Notes on an antibody Fv against the toxin RelG

The target is RelG, a toxin protein from unclassified Bacteroidales; the sequence used may be one domain of it. Each change in binding described here comes from a prediction, as do all the structures, and nothing has been measured at the bench.

Target sequence: MYNVIFSKKAEKMLNKLPNDYYRLIKRHISSLEQNPRPFGYCKLVGSDDKYRIRTGDYRVVYSIKDDVLTVKVIKIDHRSEVYRV

The binder is an antibody Fv, a heavy and a light variable domain, with each chain numbered sequentially from its first residue.

Starting sequences, heavy then light: VH: EVQLQESGPSLVKPSQTLSLTCSVTGDSITSNWWSWIRKFPGNKLEYMGYINHEGGAYYHPSLKSRISITRDTSKNQHYLQLSSVTTEDTATYYCANANFDYWGEGTLVTVSA VL: DIVLTQSPATLSVTPGDSVSLSCRASQSVKFYLHWYQQKSHESPRLLIKYIEVRSSGIPSRFSGSGSGTDFTLSINSVETEDFGMYFCQQLYKFPFTFGGGTKLEIK

The site combines a helical stretch of the target (Tyr21, Arg23, Leu24, Arg27, His28, Ser31), a loop running from Phe39 to Lys43, and a strand carrying Arg52 and Arg54. It offers both greasy surface and several positive charges. In the starting model, the heavy chain covers the loop and the strand, while the light chain lies mostly against the helices. The starting design is the first baseline, and each mutant is compared with the baseline current at that point.

Trial 1. The replacement is heavy W33N, in CDR-H1. In the baseline, heavy Trp33 lies against target Phe39, Gly40 and Tyr41, and its side chain hydrogen-bonds to the backbone of Tyr41. The mutant is predicted to bind worse, so the baseline stays. Asn33 keeps only slight contact with the loop, and the hydrogen bond is gone. The probable reason is size: asparagine is too small and polar to replace a broad aromatic surface.

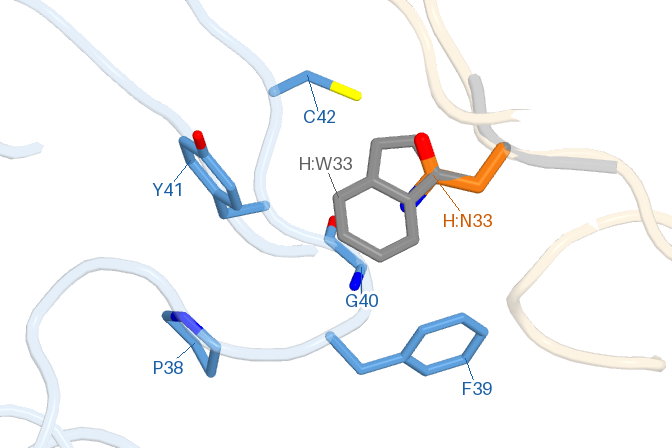
Close-up of heavy W33N with target Pro38, Phe39, Gly40, Tyr41 and Cys42; the old side chain is gray, the new one orange and the target's residues blue. Dashes in these pictures mark polar contacts in a single prediction; the text goes by what most predictions agree on, which may be fewer bonds.

Trial 2. Two neighbors in CDR-L2 change together: light I51W + E52P. Light Ile51 has only slight contact with target Arg27, whereas light Glu52 forms salt bridges with target Arg23 and Arg27. By the model, this mutant is less likely to bind, and the baseline is kept. Trp51 gains nothing over isoleucine, and Pro52 has no steady contact. Nearby, light Phe31 loses its packing against Leu24 and His28, and light Tyr32 loses a hydrogen bond to Ser31, though light Lys30 gains one to target Gln34. Losing a negative charge that faces two arginines is a likely cause, but the pair was not separated.

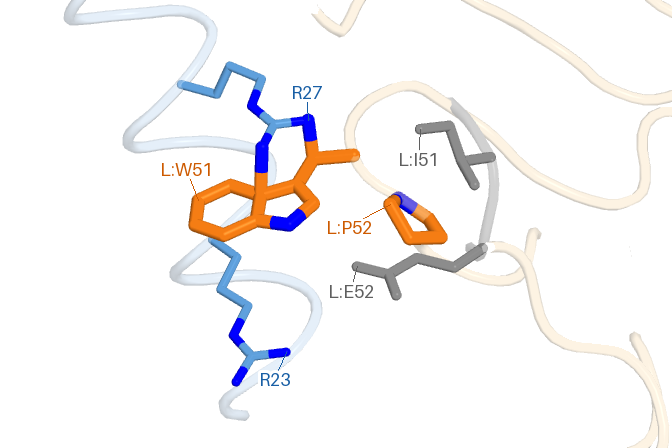
Close-up of light I51W + E52P with target Arg23 and Arg27.

Trial 3. This mutant combines heavy N99Y + heavy D101T + light E52P. Heavy Asn99 and Asp101 are in CDR-H3, where the first rests against target Arg54 and the second forms a salt bridge with it; light Glu52 pairs with Arg23 and Arg27 as before. Computed binding goes down, and the baseline does not change. Tyr99 does well on its own account, staying against Arg54 and hydrogen-bonding to the backbone of Gly40 and Arg54. Thr101 makes no steady contact, however, and Pro52 has only slight ones, despite a new backbone hydrogen bond from light Ile51 to Arg27. The loss of two acids that face arginines may outweigh the gains, although the three replacements cannot be ranked individually.

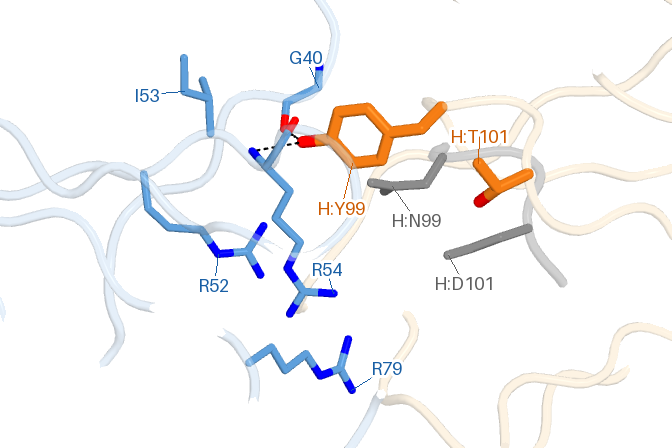
Close-up of heavy N99Y + D101T with target Gly40, Arg52, Ile53, Arg54 and Arg79.

Trial 4. Here light F31R is tested alone. Light Phe31, in CDR-L1, nestles against target Leu24, Arg27 and His28 on the helix. The replacement is predicted to be very harmful, and the baseline stands. The model does not place this mutant reliably, so no new contacts can be read. A plausible reason is that arginine gives up the aromatic surface and brings a positive charge close to target Arg27.

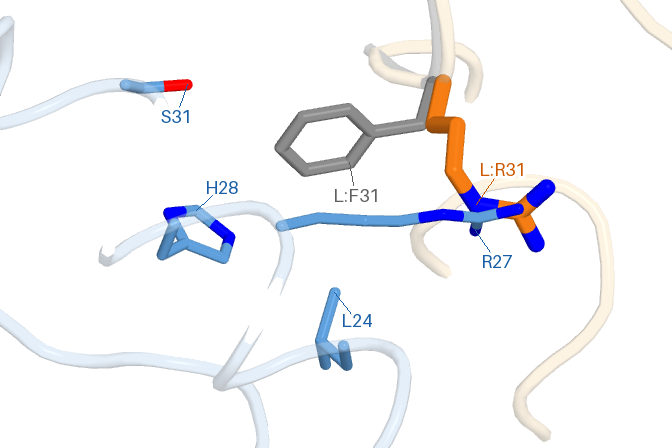
Close-up of light F31R, laid onto the earlier design's pose, with target Leu24, Arg27, His28 and Ser31.

Trial 5. Heavy N99E returns to CDR-H3, where Asn99 rests against target Arg54. This mutant scores above the baseline and becomes the new one, so heavy Glu99 is carried forward. Glu99 sits against Arg54 much as asparagine did, with no salt bridge reported. A negative charge near an arginine is generally favorable, but the contacts alone do not explain the predicted gain.

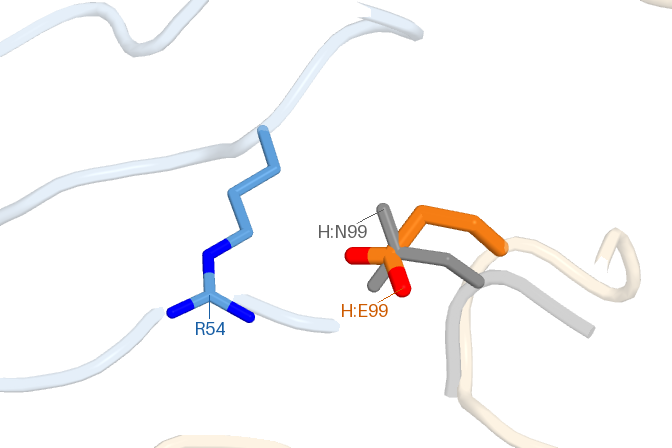
Close-up of heavy N99E with target Arg54.

Trial 6. The replacement is heavy Y102Q, near the end of CDR-H3. Heavy Tyr102 has no steady contact with the target in this baseline. The change is predicted to be harmless, leaving binding about level, and it is not carried forward. Gln102 also makes no steady contact, while heavy Phe100 now lies against target Phe39. With nothing lost at position 102 itself, a near-neutral result is unsurprising.

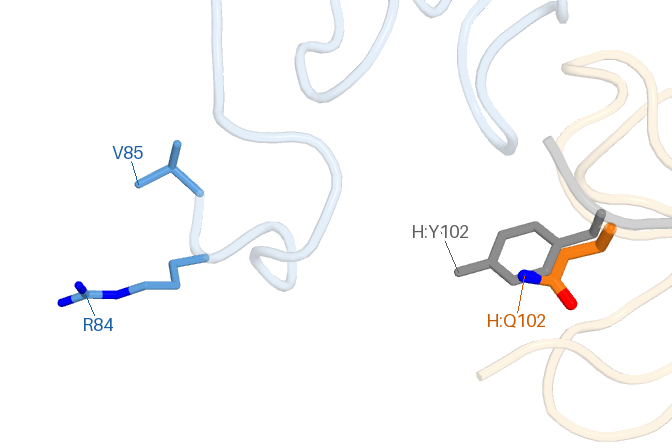
Close-up of heavy Y102Q with target Arg84 and Val85.

Trial 7. Two CDR-H1 residues change: heavy D27N + S31Y. Heavy Asp27 forms a salt bridge with target Arg54, and heavy Ser31 makes a hydrogen bond to Arg52 through its own backbone. Computed binding stays about the same, and the baseline is retained. Asn27 has only weak contact with Arg54 and Tyr83. Tyr31 keeps the backbone hydrogen bond and adds packing against Val45 and Val85, and heavy Phe100 again meets Phe39. The lost charge pair and the added aromatic contact may roughly cancel, but the two replacements were not tested apart.

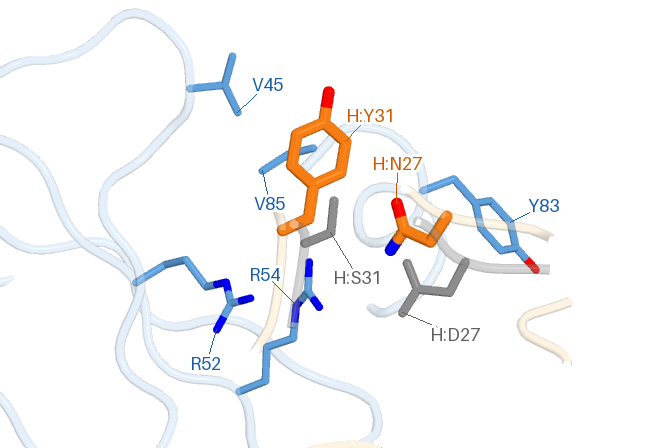
Close-up of heavy D27N + S31Y with target Val45, Arg52, Arg54, Tyr83 and Val85.

Trial 8. Heavy G26D + heavy S28R + light F31Q are made together. The two heavy positions, in CDR-H1, have no steady target contact, while light Phe31 again covers Leu24, Arg27 and His28. The mutant scores far below the baseline, which therefore stays. Asp26 and Arg28 still do not engage the target steadily, and Gln31 keeps only Arg27. Light Tyr50 also loses His28, though heavy Ser31 gains a backbone hydrogen bond to Arg54. The smaller, polar side chain at light 31 is the likeliest source of the loss, without being proven so.

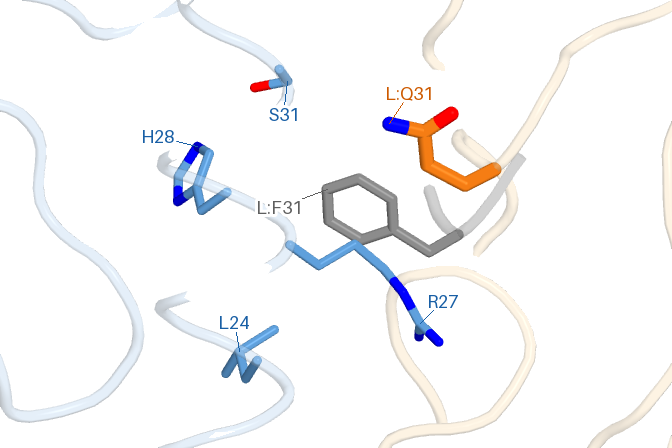
Close-up of light F31Q with target Leu24, Arg27, His28 and Ser31.

Trial 9. Three replacements arrive at once: heavy N32D + heavy H53F + light Y32R. Heavy Asn32 has slight contacts around target Arg52 and Arg54. Heavy His53, in CDR-H2, lies against Tyr41 and Cys42 and hydrogen-bonds to the backbone of Lys43. Light Tyr32 only just reaches Ser31. By the model, this mutant is more likely to bind, and all three replacements enter the new baseline. Asp32 forms a salt bridge with Arg54, Phe53 covers Tyr41, Cys42 and Lys43, and light Arg32 hydrogen-bonds to Ser31. The new charge pairing probably helps, but credit belongs to the set, since none was tried alone.

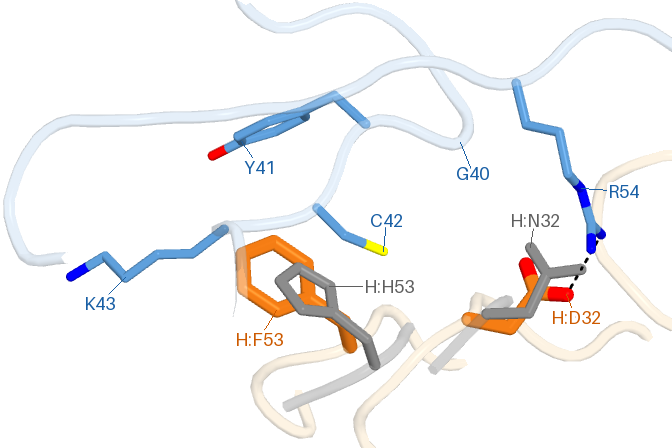
Close-up of heavy N32D + H53F with target Gly40, Tyr41, Cys42, Lys43 and Arg54.

Trial 10. Heavy W33Q + F100I changes two aromatic residues. Heavy Trp33 covers Phe39, Gly40 and Tyr41 and hydrogen-bonds to the Tyr41 backbone; heavy Phe100, in CDR-H3, now packs against Phe39. The pair is predicted to be strongly harmful, and the baseline remains. Gln33 keeps the hydrogen bond but not the packing, and Ile100 has no steady contact. Light Leu91 does move against Phe39. The result suggests that the hydrogen bond cannot stand in for lost aromatic surface, though the two losses are not separated.

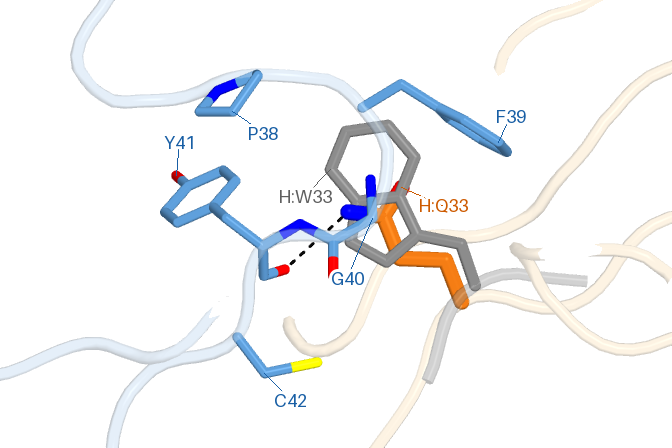
Close-up of heavy W33Q with target Pro38, Phe39, Gly40, Tyr41 and Cys42.

Trial 11. The next mutant carries heavy E54M + light K49L. Heavy Glu54, in CDR-H2, has slight contact with target Tyr41, and light Lys49, a framework residue, lies against Gly56. Together the replacements are predicted to be helpful, so Met54 and Leu49 join the baseline. Met54 touches Tyr41 as lightly as glutamate did, and Leu49 has only weak contacts with Leu24, Thr55 and Gly56. These contacts do not explain the gain, nor do they show which replacement matters.

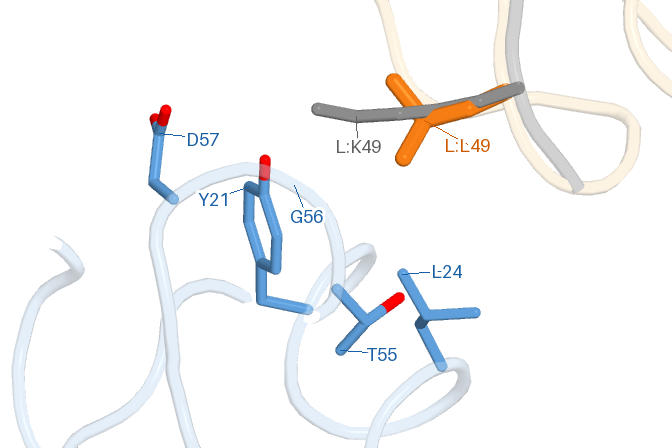
Close-up of light K49L with target Tyr21, Leu24, Thr55, Gly56 and Asp57.

Trial 12. Heavy D32L + light I51L pairs a CDR-H1 change with one in CDR-L2. Heavy Asp32 holds its salt bridge with target Arg54; light Ile51 has slight contact with Arg27. Computed binding drops a long way, and the baseline is unchanged. Leu32 lies against Arg54 but cannot pair with its charge, while Leu51 touches Arg27 just as lightly as isoleucine. The lost salt bridge is therefore the more likely cause, though not an isolated one.

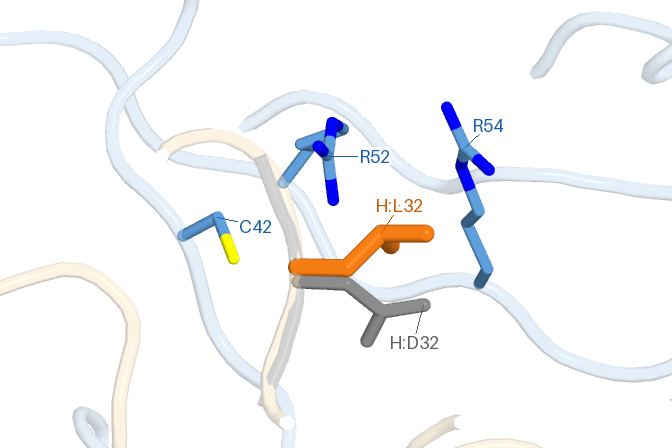
Close-up of heavy D32L with target Cys42, Arg52 and Arg54.

Trial 13. Heavy Y102Q + light F31Y follows. In this baseline heavy Tyr102 hydrogen-bonds to target Arg79, and light Phe31 covers Leu24, Arg27 and His28. The model puts the mutant about level with the baseline, which is kept. Gln102 loses steady contact, whereas Tyr31 retains all of the packing and adds a hydrogen bond to His28. Tyrosine preserves the aromatic ring, which probably explains why light 31 accepts it.

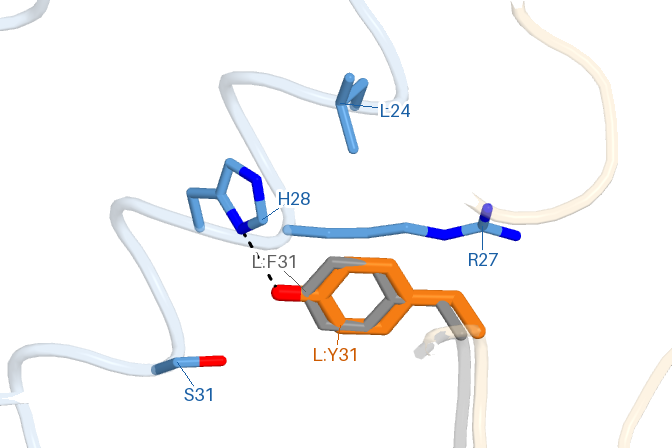
Close-up of light F31Y with target Leu24, Arg27, His28 and Ser31.

Trial 14. Heavy E99T alters the CDR-H3 glutamate that rests against target Arg54. No real change in binding is predicted, and Glu99 stays in the baseline. Thr99 still lies against Arg54. A negative charge thus appears unnecessary at this position, at least in the present baseline.

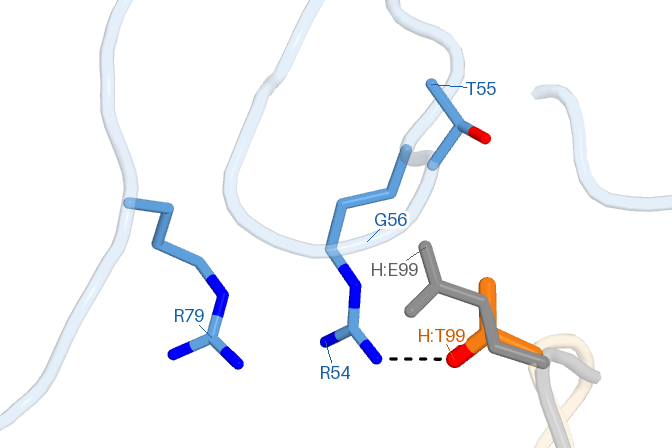
Close-up of heavy E99T with target Arg54, Thr55, Gly56 and Arg79.

Trial 15. Heavy D32Q + light F31M touches two established contacts: the Asp32 salt bridge with Arg54, and the packing of light Phe31 on Leu24, Arg27 and His28. The mutant is predicted to bind much worse, and the baseline holds. Gln32 has only slight contacts with Cys42 and Arg52, and Met31 no longer covers Leu24. Lost charge pairing and lost aromatic surface could both contribute; this mutant cannot divide the blame.

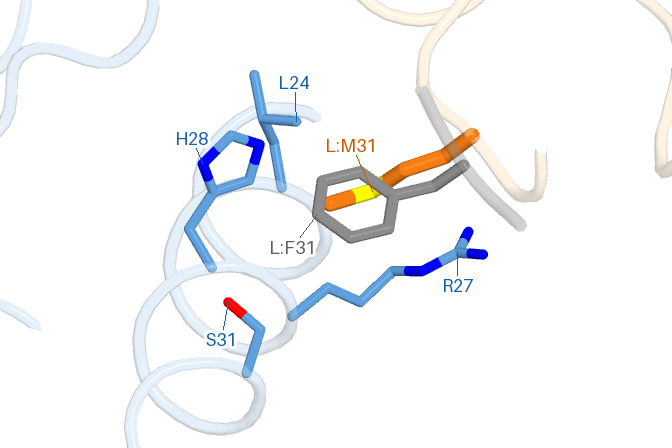
Close-up of light F31M with target Leu24, Arg27, His28 and Ser31.

Trial 16. Heavy D32N + light R32Y restores the starting residues at both positions. Asp32 pairs with target Arg54, and light Arg32 hydrogen-bonds to Ser31. The combination is predicted to be harmless, scoring about even, and the baseline is not replaced. Asn32 and Tyr32 make only slight contacts, but heavy Asp27 now forms a salt bridge with Arg54. That substitute acid may be why losing Asp32 costs so little here.

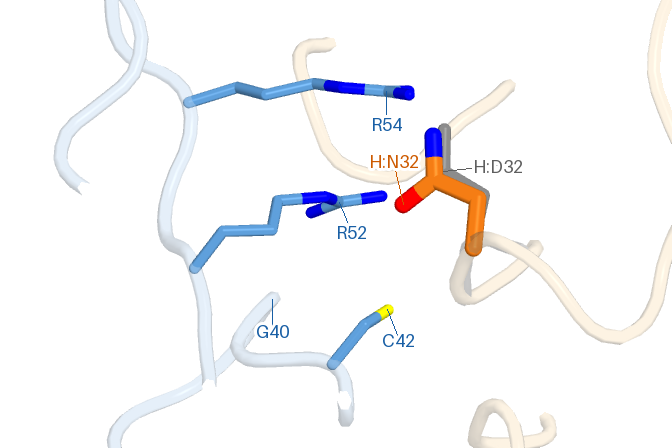
Close-up of heavy D32N with target Gly40, Cys42, Arg52 and Arg54.

Trial 17. Heavy E99D keeps the negative charge but shortens the side chain that lies against target Arg54. Predicted binding is about the same, and the baseline keeps Glu99. Asp99 has only a weak contact with Arg54, as its smaller size would suggest. The contact at this position seems to carry little of the computed binding.

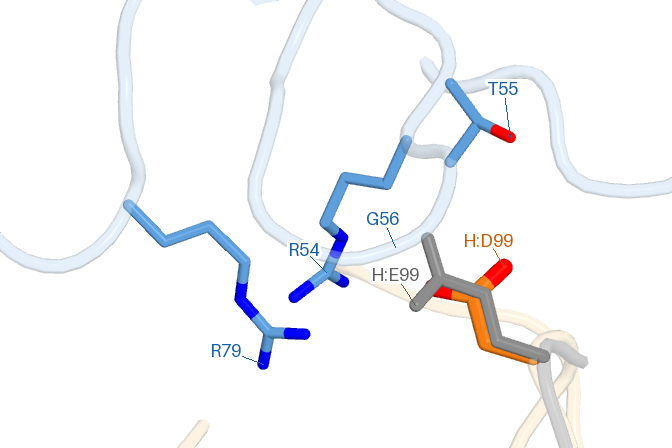
Close-up of heavy E99D with target Arg54, Thr55, Gly56 and Arg79.

Trial 18. Heavy D32E + heavy Y102S + light Y50K changes three contacts: the salt bridge from Asp32 to target Arg54, the hydrogen bond from Tyr102 to Arg79, and the packing of light Tyr50, in CDR-L2, against Leu24 and His28. The mutant scores far below the baseline, which is retained. Its modelled placement is too uncertain for new contacts to be read. Lysine at light 50 would swap aromatic surface for a positive charge on an already positive site, a possible cause, but the other two replacements remain open as well.

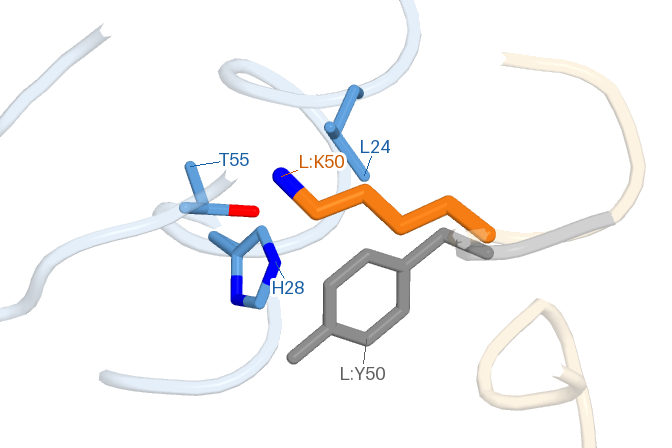
Close-up of light Y50K, laid onto the earlier design's pose, with target Leu24, His28 and Thr55.

The best design overall is the baseline set in Trial 11. It carries heavy N32D + H53F + E54M + N99E and light Y32R + K49L, and it is predicted to bind far better than the starting design, with a confidently modelled interface.

Final sequences, heavy then light: VH: EVQLQESGPSLVKPSQTLSLTCSVTGDSITSDWWSWIRKFPGNKLEYMGYINFMGGAYYHPSLKSRISITRDTSKNQHYLQLSSVTTEDTATYYCANAEFDYWGEGTLVTVSA VL: DIVLTQSPATLSVTPGDSVSLSCRASQSVKFRLHWYQQKSHESPRLLILYIEVRSSGIPSRFSGSGSGTDFTLSINSVETEDFGMYFCQQLYKFPFTFGGGTKLEIK

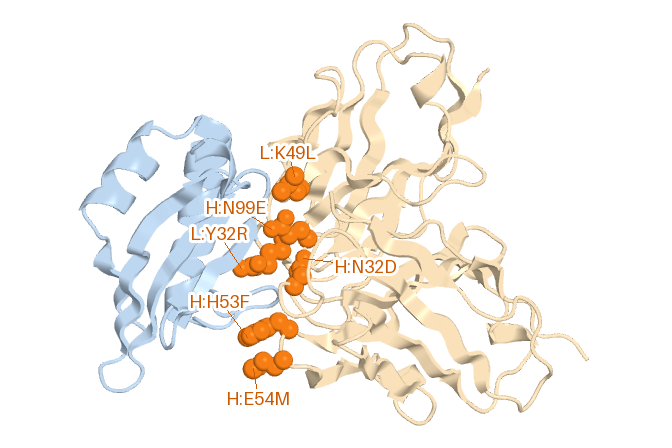
The whole final complex, with the target pale blue, the binder pale orange and the side chains that differ from the start shown as orange spheres.

What this target wants from a binder, so far as the predictions show, is aromatic surface over its loop and helix, and negative charge facing its arginines. The clearest aromatic positions are heavy 33 and light 31. Heavy Trp33 covers Phe39 to Tyr41; asparagine alone is predicted to weaken binding, and glutamine fares badly alongside a second change. Light 31 favors phenylalanine, with tyrosine apparently tolerated. Arginine alone is very harmful there by the model, and glutamine and methionine appear only in mutants that score far lower. Heavy Tyr50 and Phe100 and light Phe96 also meet Phe39, and light Tyr50 covers Leu24 and His28, but none of these was tested alone.

For charge, the predictions favor an acid facing Arg54 from CDR-H1. Aspartate at heavy 32 does this in the best design, and Asp27 seems able to take over when position 32 is asparagine. Leucine, glutamine and glutamate at heavy 32 all occur in much weaker predicted mutants, always with other changes. Light Glu52, facing Arg23 and Arg27, looks worth keeping, since both mutants with proline there score lower, as does heavy Asp101, which pairs with Arg79 in the final model; neither was isolated.

Other positions are more forgiving. Heavy 99 takes glutamate, threonine or aspartate about equally in the later baseline, and heavy 102 accepts glutamine. The gains that came with heavy Phe53 and Met54 and light Arg32 and Leu49 belong to their groups. Above all, the predictions advise against adding positive charge where the light chain meets the helix, and against trading the large aromatic residues at heavy 33 and light 31 for small or polar ones.